The target is a MarR-type helix-turn-helix domain protein from Actinomycetes. Its site combines a largely hydrophobic surface, formed by several helices, with an arginine-rich stretch of helix and loop.

Target sequence: MSTTDFPEGLADVLAGVQRLVRRRLRRGMTGPRLRGAQVELLRLVSANPGIGVSAAARELYLAGNSVSTLVNQLTKAGLLRRETAPDDRRSALLLPTAEAEARLRAWQERRAELVRAHVERLGEDDMAALAAALPALRRLAESLREEAEGGEAVRGARGKAEGARGAVEDPRERPEEASGLLGRTAR

The starting design is a 64-residue minibinder with three helices: ESSLLDADFLIFLLSQADEDDEDDALRSYLRARGGDDSDESVETARLYNDVSFVISIIEEYQSR

All structures and binding effects described here are computed predictions, not measurements. Each trial mutates the working design, meaning the best one so far, and is compared with it.

## Trial 1

Q: Which direction does predicted binding move with S15Y+F53P?

A: Sharply downward. Binder S15, in helix 1, originally rests against target R22 and W107, and F53, in helix 3, against target Q18, V21 and R111. The variant cannot be placed reliably on the target. Proline probably disrupts helix 3, though the bulky tyrosine may also contribute.

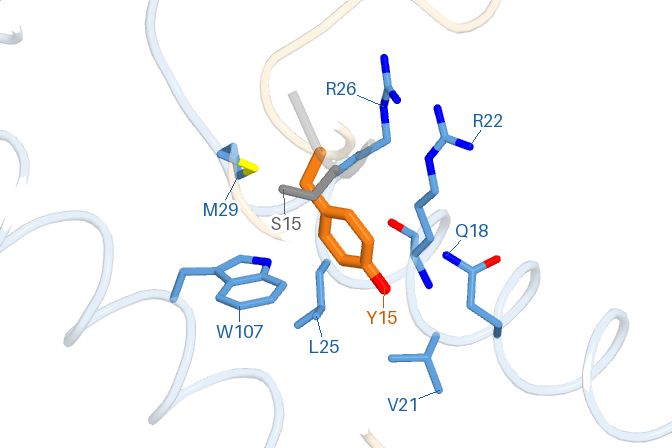
S15Y near target R22, R26 and W107, with the old side chain gray, the new one orange and target residues blue. The close-ups each come from a single predicted structure, whose polar contacts are dashed; the discussion ignores those that don't recur across predictions.

## Trial 2

Q: How should S15G+N49S rank against the working design in predicted binding?

A: Above it, so both mutations are carried forward. Binder G15 gives up the serine's packing and only grazes target R22 and R26. In helix 3, N49 brushes target Q18 and R22, whereas S49 brushes only Q18. Binder V51 gains contact with target L14. Smaller side chains may let the helices settle better, but neither mutation is tested alone.

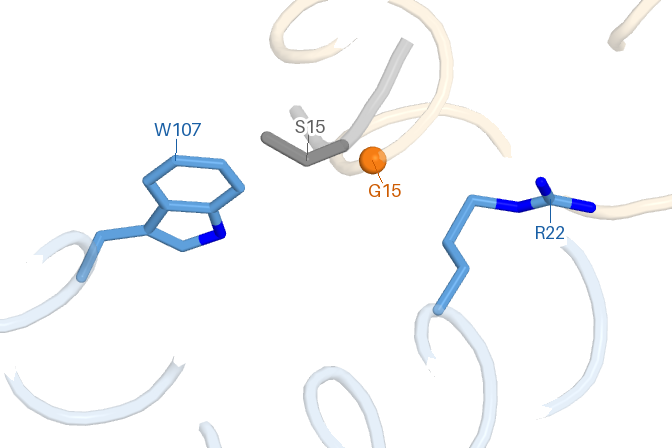
S15G beside target R22 and W107.

## Trial 3

Q: Does D50E improve modelled binding?

A: No, it is about the same, and D50 stays. Both acids lie against target L14 and A15 from helix 3. The longer glutamate also reaches target Q18, but binder L47 and V51 lose contact with target A11 and L14, respectively. The gain and losses may cancel.

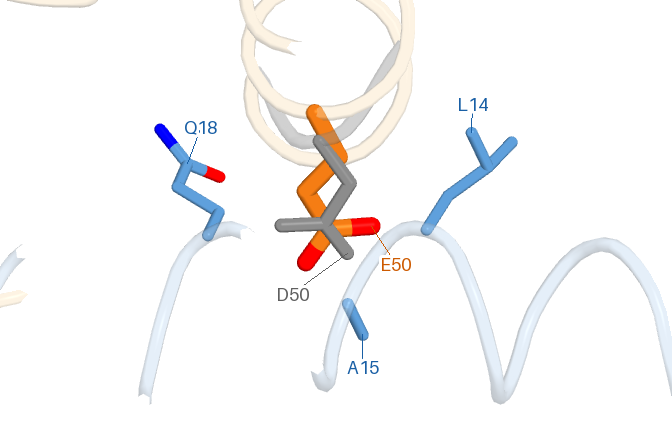
D50E with target L14, A15 and Q18.

## Trial 4

Q: Is F12M expected to increase affinity?

A: No, little change is expected, and F12 stays. This helix 1 phenylalanine touches target V39, R43, L104 and W107, while methionine retains V39 and W107. A flexible hydrophobic side chain apparently serves about as well as the ring.

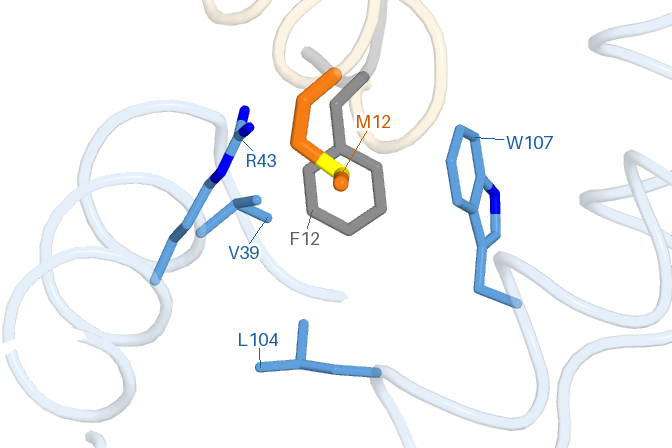
F12M among target V39, R43, L104 and W107.

## Trial 5

Q: Will G35L let the binder engage the target more strongly?

A: Yes, stronger binding is predicted, and G35L is kept. The binder's loop glycine has no lasting target contact, whereas leucine reaches target E149 and E152, plausibly along their nonpolar stems. Binder L5 gains packing and a backbone hydrogen bond with target E149, and binder D50 a hydrogen bond to target Q18. These gains appear to outweigh binder L4 and L5 losing target A148.

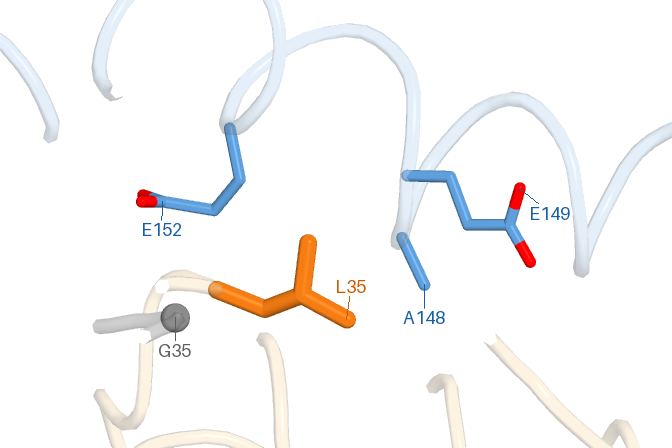
G35L near target A148, E149 and E152.

## Trial 6

Q: Which way does computed binding move with S49Q?

A: Downward. Binder S49 by now hydrogen-bonds to target Q18. Glutamine bonds to both target Q18 and R22, but neighbouring binder D50 trades its own hydrogen bond to Q18 for packing, and binder F53 loses target V17. The longer side chain may disturb its neighbours more than its new bond is worth.

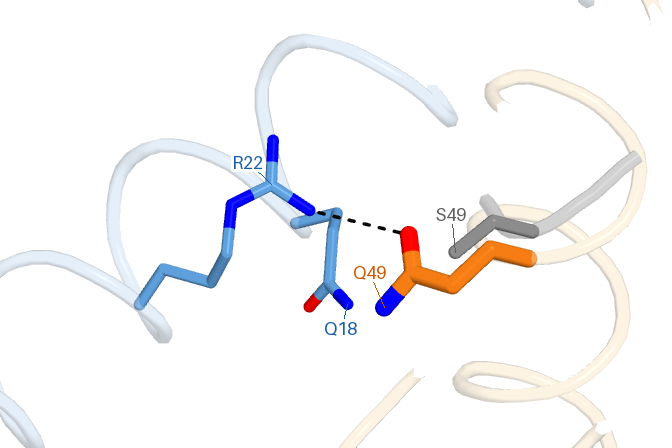
S49Q with target Q18 and R22.

## Trial 7

Q: Where does F9A+L13G+A17V rank against the working design in predicted binding?

A: Above it, and all three are carried forward. In helix 1, F9A gives up packing against target V39, E40 and R43, and L13G against target G36 and V39. In the following loop, V17 keeps the backbone hydrogen bond to target R26 and adds contact with target L34 and R35.

Binder Q16 now pairs its backbone with that of target L34, while binder D24 forms a salt bridge with target R35 and a hydrogen bond to the target G36 backbone. Trimming helix 1 may let the binder fit this target loop more closely, although no single mutation can be credited.

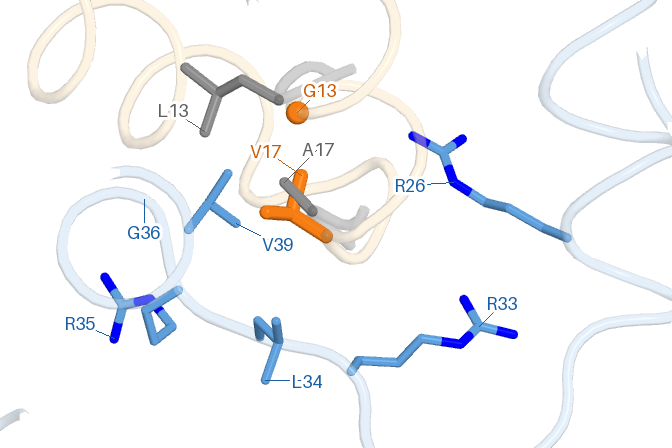
A17V and L13G near target R26, L34, R35, G36 and V39.

## Trial 8

Q: Does E19D+D21N+I58R represent an improvement in predicted binding?

A: No, a large regression. In the binder's loop, D19 keeps the salt bridge to target R23 and adds one to R26, while position 21 still only skims target R35. In helix 3, I58 sits against target L130 and L134, and arginine instead meets A131 and L134. Burying charge in this hydrophobic patch is the likeliest cost, though it is not isolated. Binder E22 also loses its salt bridge to target R26.

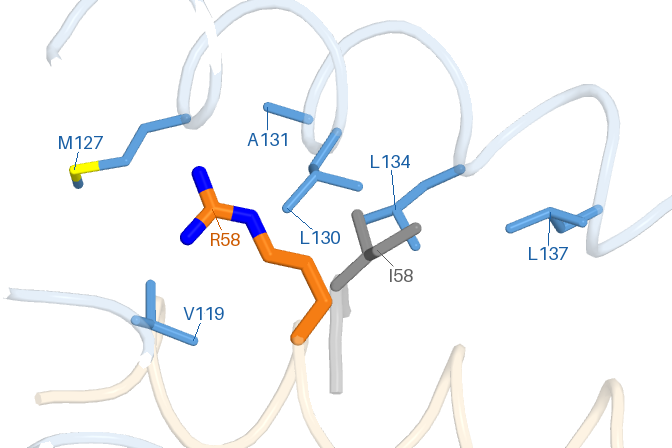
I58R among target L130, A131 and L134.

## Trial 9

Q: Is A25I+D50A expected to raise affinity?

A: No, a decrease is expected. Position 25, in helix 2, makes only glancing contact either way. Binder A50 touches target L14 and Q18 but lacks the aspartate's contact with A15 and hydrogen bond to Q18. That polar loss may matter, but backbone bonds from binder L14 and Q16 to target R26 and L34 also disappear, so either mutation could be responsible.

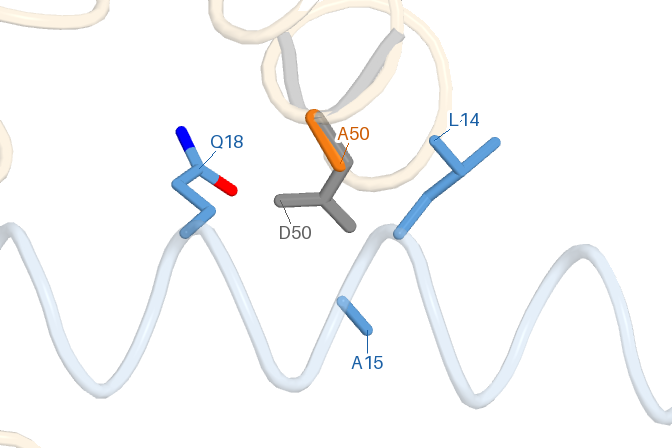
D50A with target L14, A15 and Q18.

## Trial 10

Q: Will D18T+E40Y+I57K let the binder engage more strongly?

A: No, far weaker binding is predicted. Beforehand, binder loop residue D18 forms a salt bridge with target R33, while in helix 3, E40 lies near the like-charged target E147 and I57 rests on target V115. The variant has no dependable placement, so its contacts are unknown. Removing the salt bridge and charging a hydrophobic contact are both plausible costs.

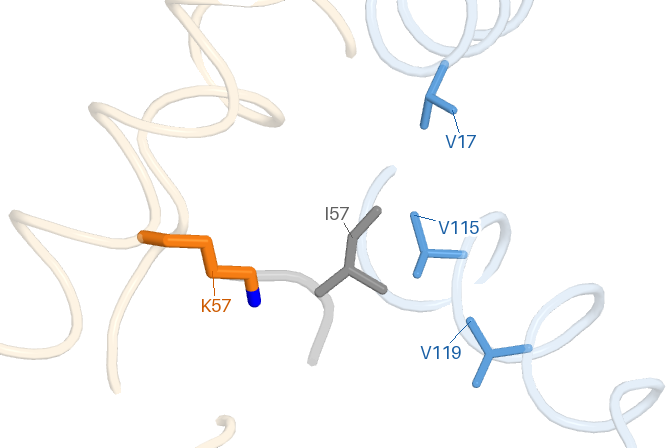
I57K near target V17, V115 and V119, with the variant laid onto the earlier design's pose.

## Trial 11

Q: Which direction does modelled binding move with S2A?

A: It stays essentially flat, and S2 remains. Neither side chain holds a consistent target contact from the binder's N-terminal loop, so there is probably little to gain or lose.

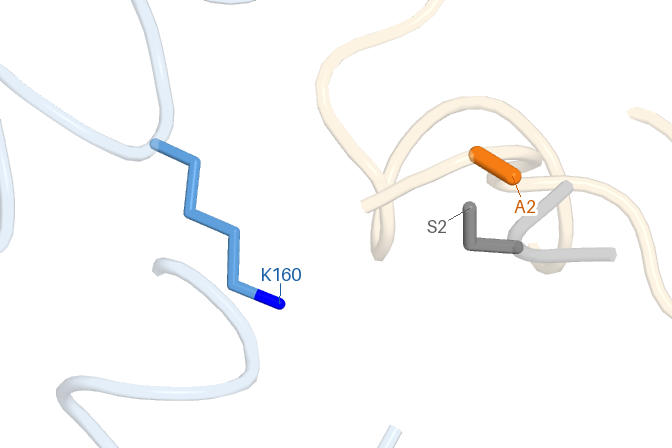
S2A shown with target K160.

## Trial 12

Q: How should D18F+Y29R rank against the working design in computed binding?

A: Far below it. Binder F18 exchanges the salt bridge with target R33 for contact with target V39. In helix 2, R29 forms a salt bridge with target E40, which the tyrosine simply leans on. The binder shifts position, and its S3 and L4 lose their hydrogen bonds to target E149. The new salt bridge apparently cannot offset this rearrangement, which either mutation may drive.

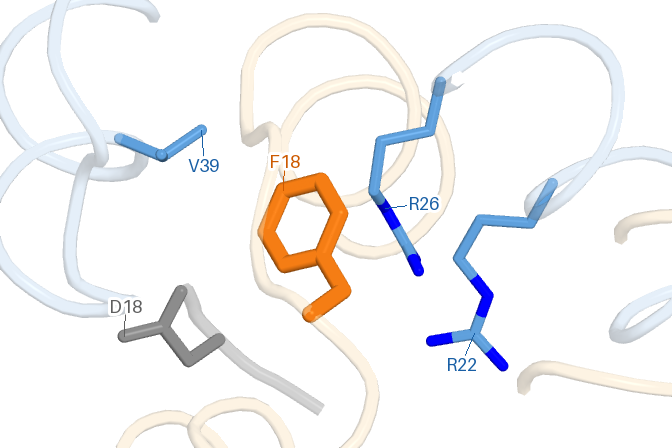
D18F with target R22, R26 and V39, the old binder laid onto the new pose.

## Trial 13

Q: Is F53I an improvement in predicted binding?

A: No, a regression. The binder's phenylalanine spans target V17, Q18, V21 and R111, but isoleucine reaches only Q18 and V21. Binder S49 and D50 also lose hydrogen bonds to target Q18, and a new salt bridge between binder D8 and target R111 does not appear to compensate. This single mutation suggests that the ring's breadth matters as well as its hydrophobicity.

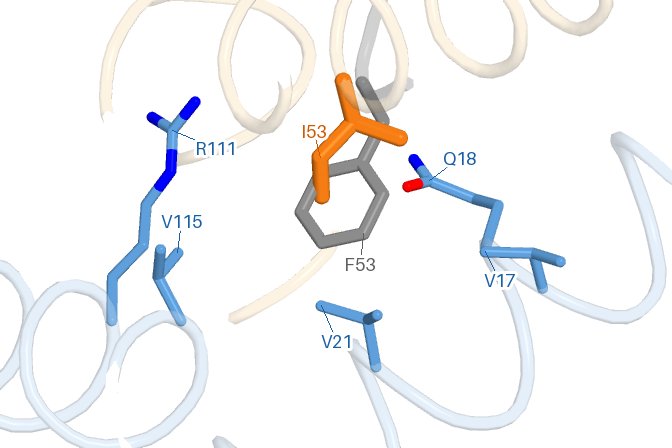
F53I among target V17, Q18, V21 and R111.

## Trial 14

Q: Is E22W+Y48S expected to increase affinity?

A: No, a large decrease is expected. In helix 2, W22 replaces salt bridges to target R22 and R26 with packing against R19 and R22. In helix 3, Y48 covers target A141, L144 and R145, of which serine retains only L144. The binder's N-terminal loop also loses its hydrogen bonds to target E149. Lost charge pairing and lost aromatic surface may both contribute.

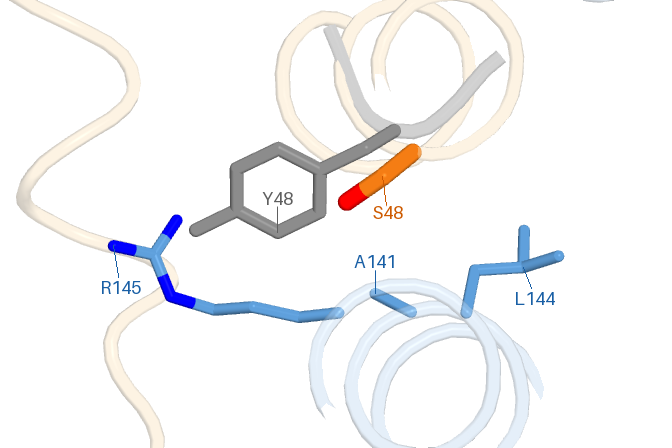
Y48S with target A141, L144 and R145.

## Trial 15

Q: Will S3M+F12L+E19K make the binder engage more strongly?

A: No, about as strongly in the prediction, so none is kept. Binder M3 still touches target R145 but lacks the serine's hydrogen bonds to R145 and E149. Binder L12 retains target L104 and W107 and adds Q108. Binder K19 loses the salt bridge to target R23 and merely grazes R26. Those polar contacts may be dispensable, or their loss may be offset by new packing.

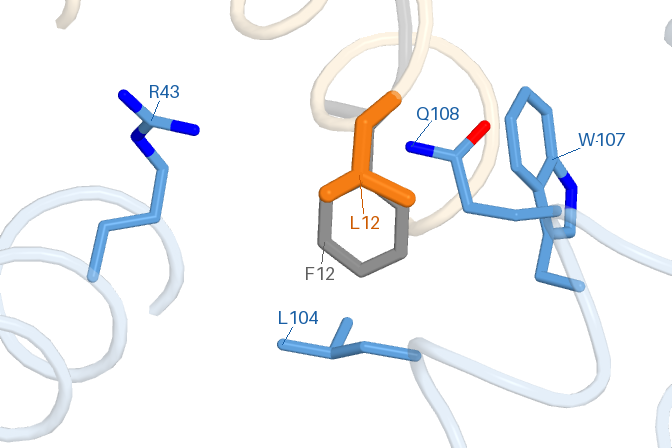
F12L near target L104, W107 and Q108.

## Trial 16

Q: Which way does predicted binding move with Y61I?

A: Neither way appreciably, and Y61 stays. Near the end of helix 3, tyrosine touches target V119 and M127, and isoleucine only V119. The extra reach seems to add little.

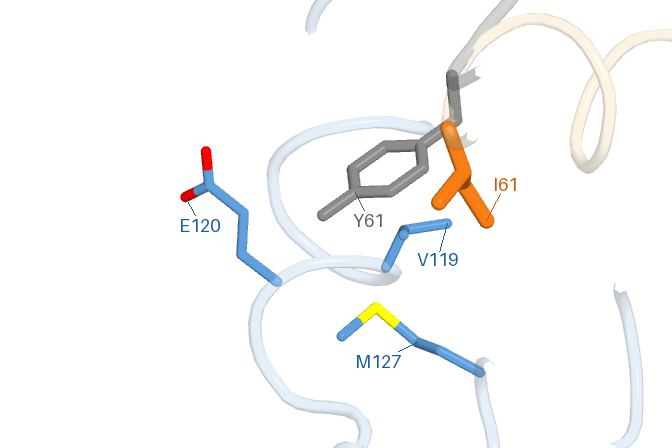
Y61I with target V119, E120 and M127.

## Trial 17

Q: How should L4F rank against the working design in modelled binding?

A: Level with it, so L4 stays. The binder's loop leucine touches target E149 and bonds to it through the backbone, whereas phenylalanine makes no persistent contact. The contacts do not explain why that loss is tolerated.

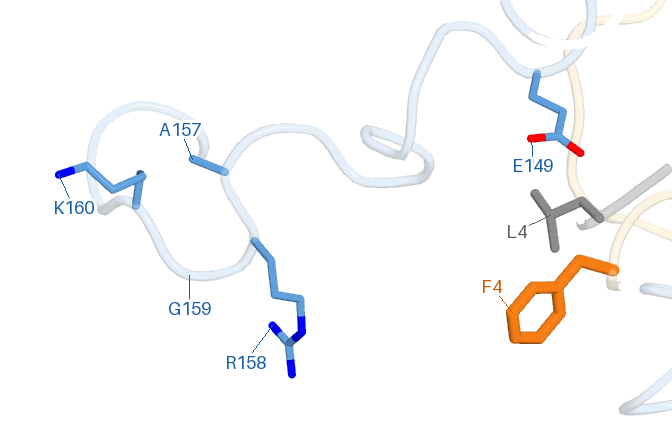
L4F shown with target E149, A157, R158 and K160.

## What the predictions favor

The best design overall carries F9A+L13G+S15G+A17V+G35L+N49S and is predicted to bind far better than the start, with a confidently modelled interface.

Final sequence: ESSLLDADALIFGLGQVDEDDEDDALRSYLRARGLDDSDESVETARLYSDVSFVISIIEEYQSR

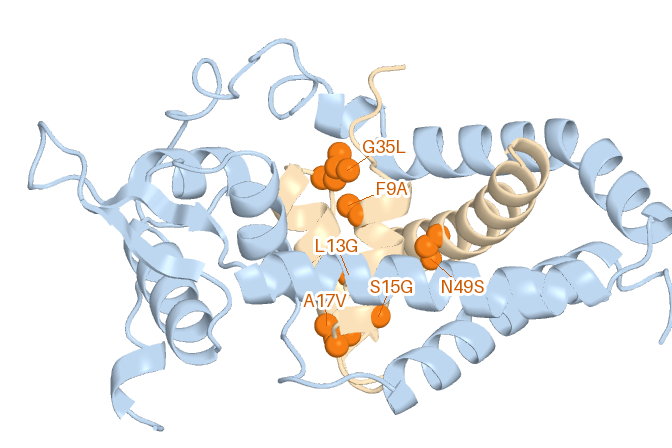
The final complex, with the target pale blue, the binder pale orange and side chains that differ from the start as orange spheres.

The predictions favor a hydrophobic face on binder helix 3, made of L47, Y48, V51, F53, V54, I55, I57 and I58. The clearest preference is for the aromatic ring at 53. Support for a large residue at 48 and nonpolar ones at 57 and 58 comes from combined mutations. Beside target Q18, a small serine at binder position 49 and an acid at 50 fit well.

Elsewhere on the binder, they favor small residues at 9, 13 and 15 together with valine at 17, leucine at 35, and acids at 18, 22 and 24 facing the target's arginines. Position 12 accepts several hydrophobic side chains, and positions 2, 4 and 61 tolerate the replacements tried. The predictions argue against proline within helix 3, positive charge on its hydrophobic face, glutamine at 49, and combinations that remove the acid at 18 or 22.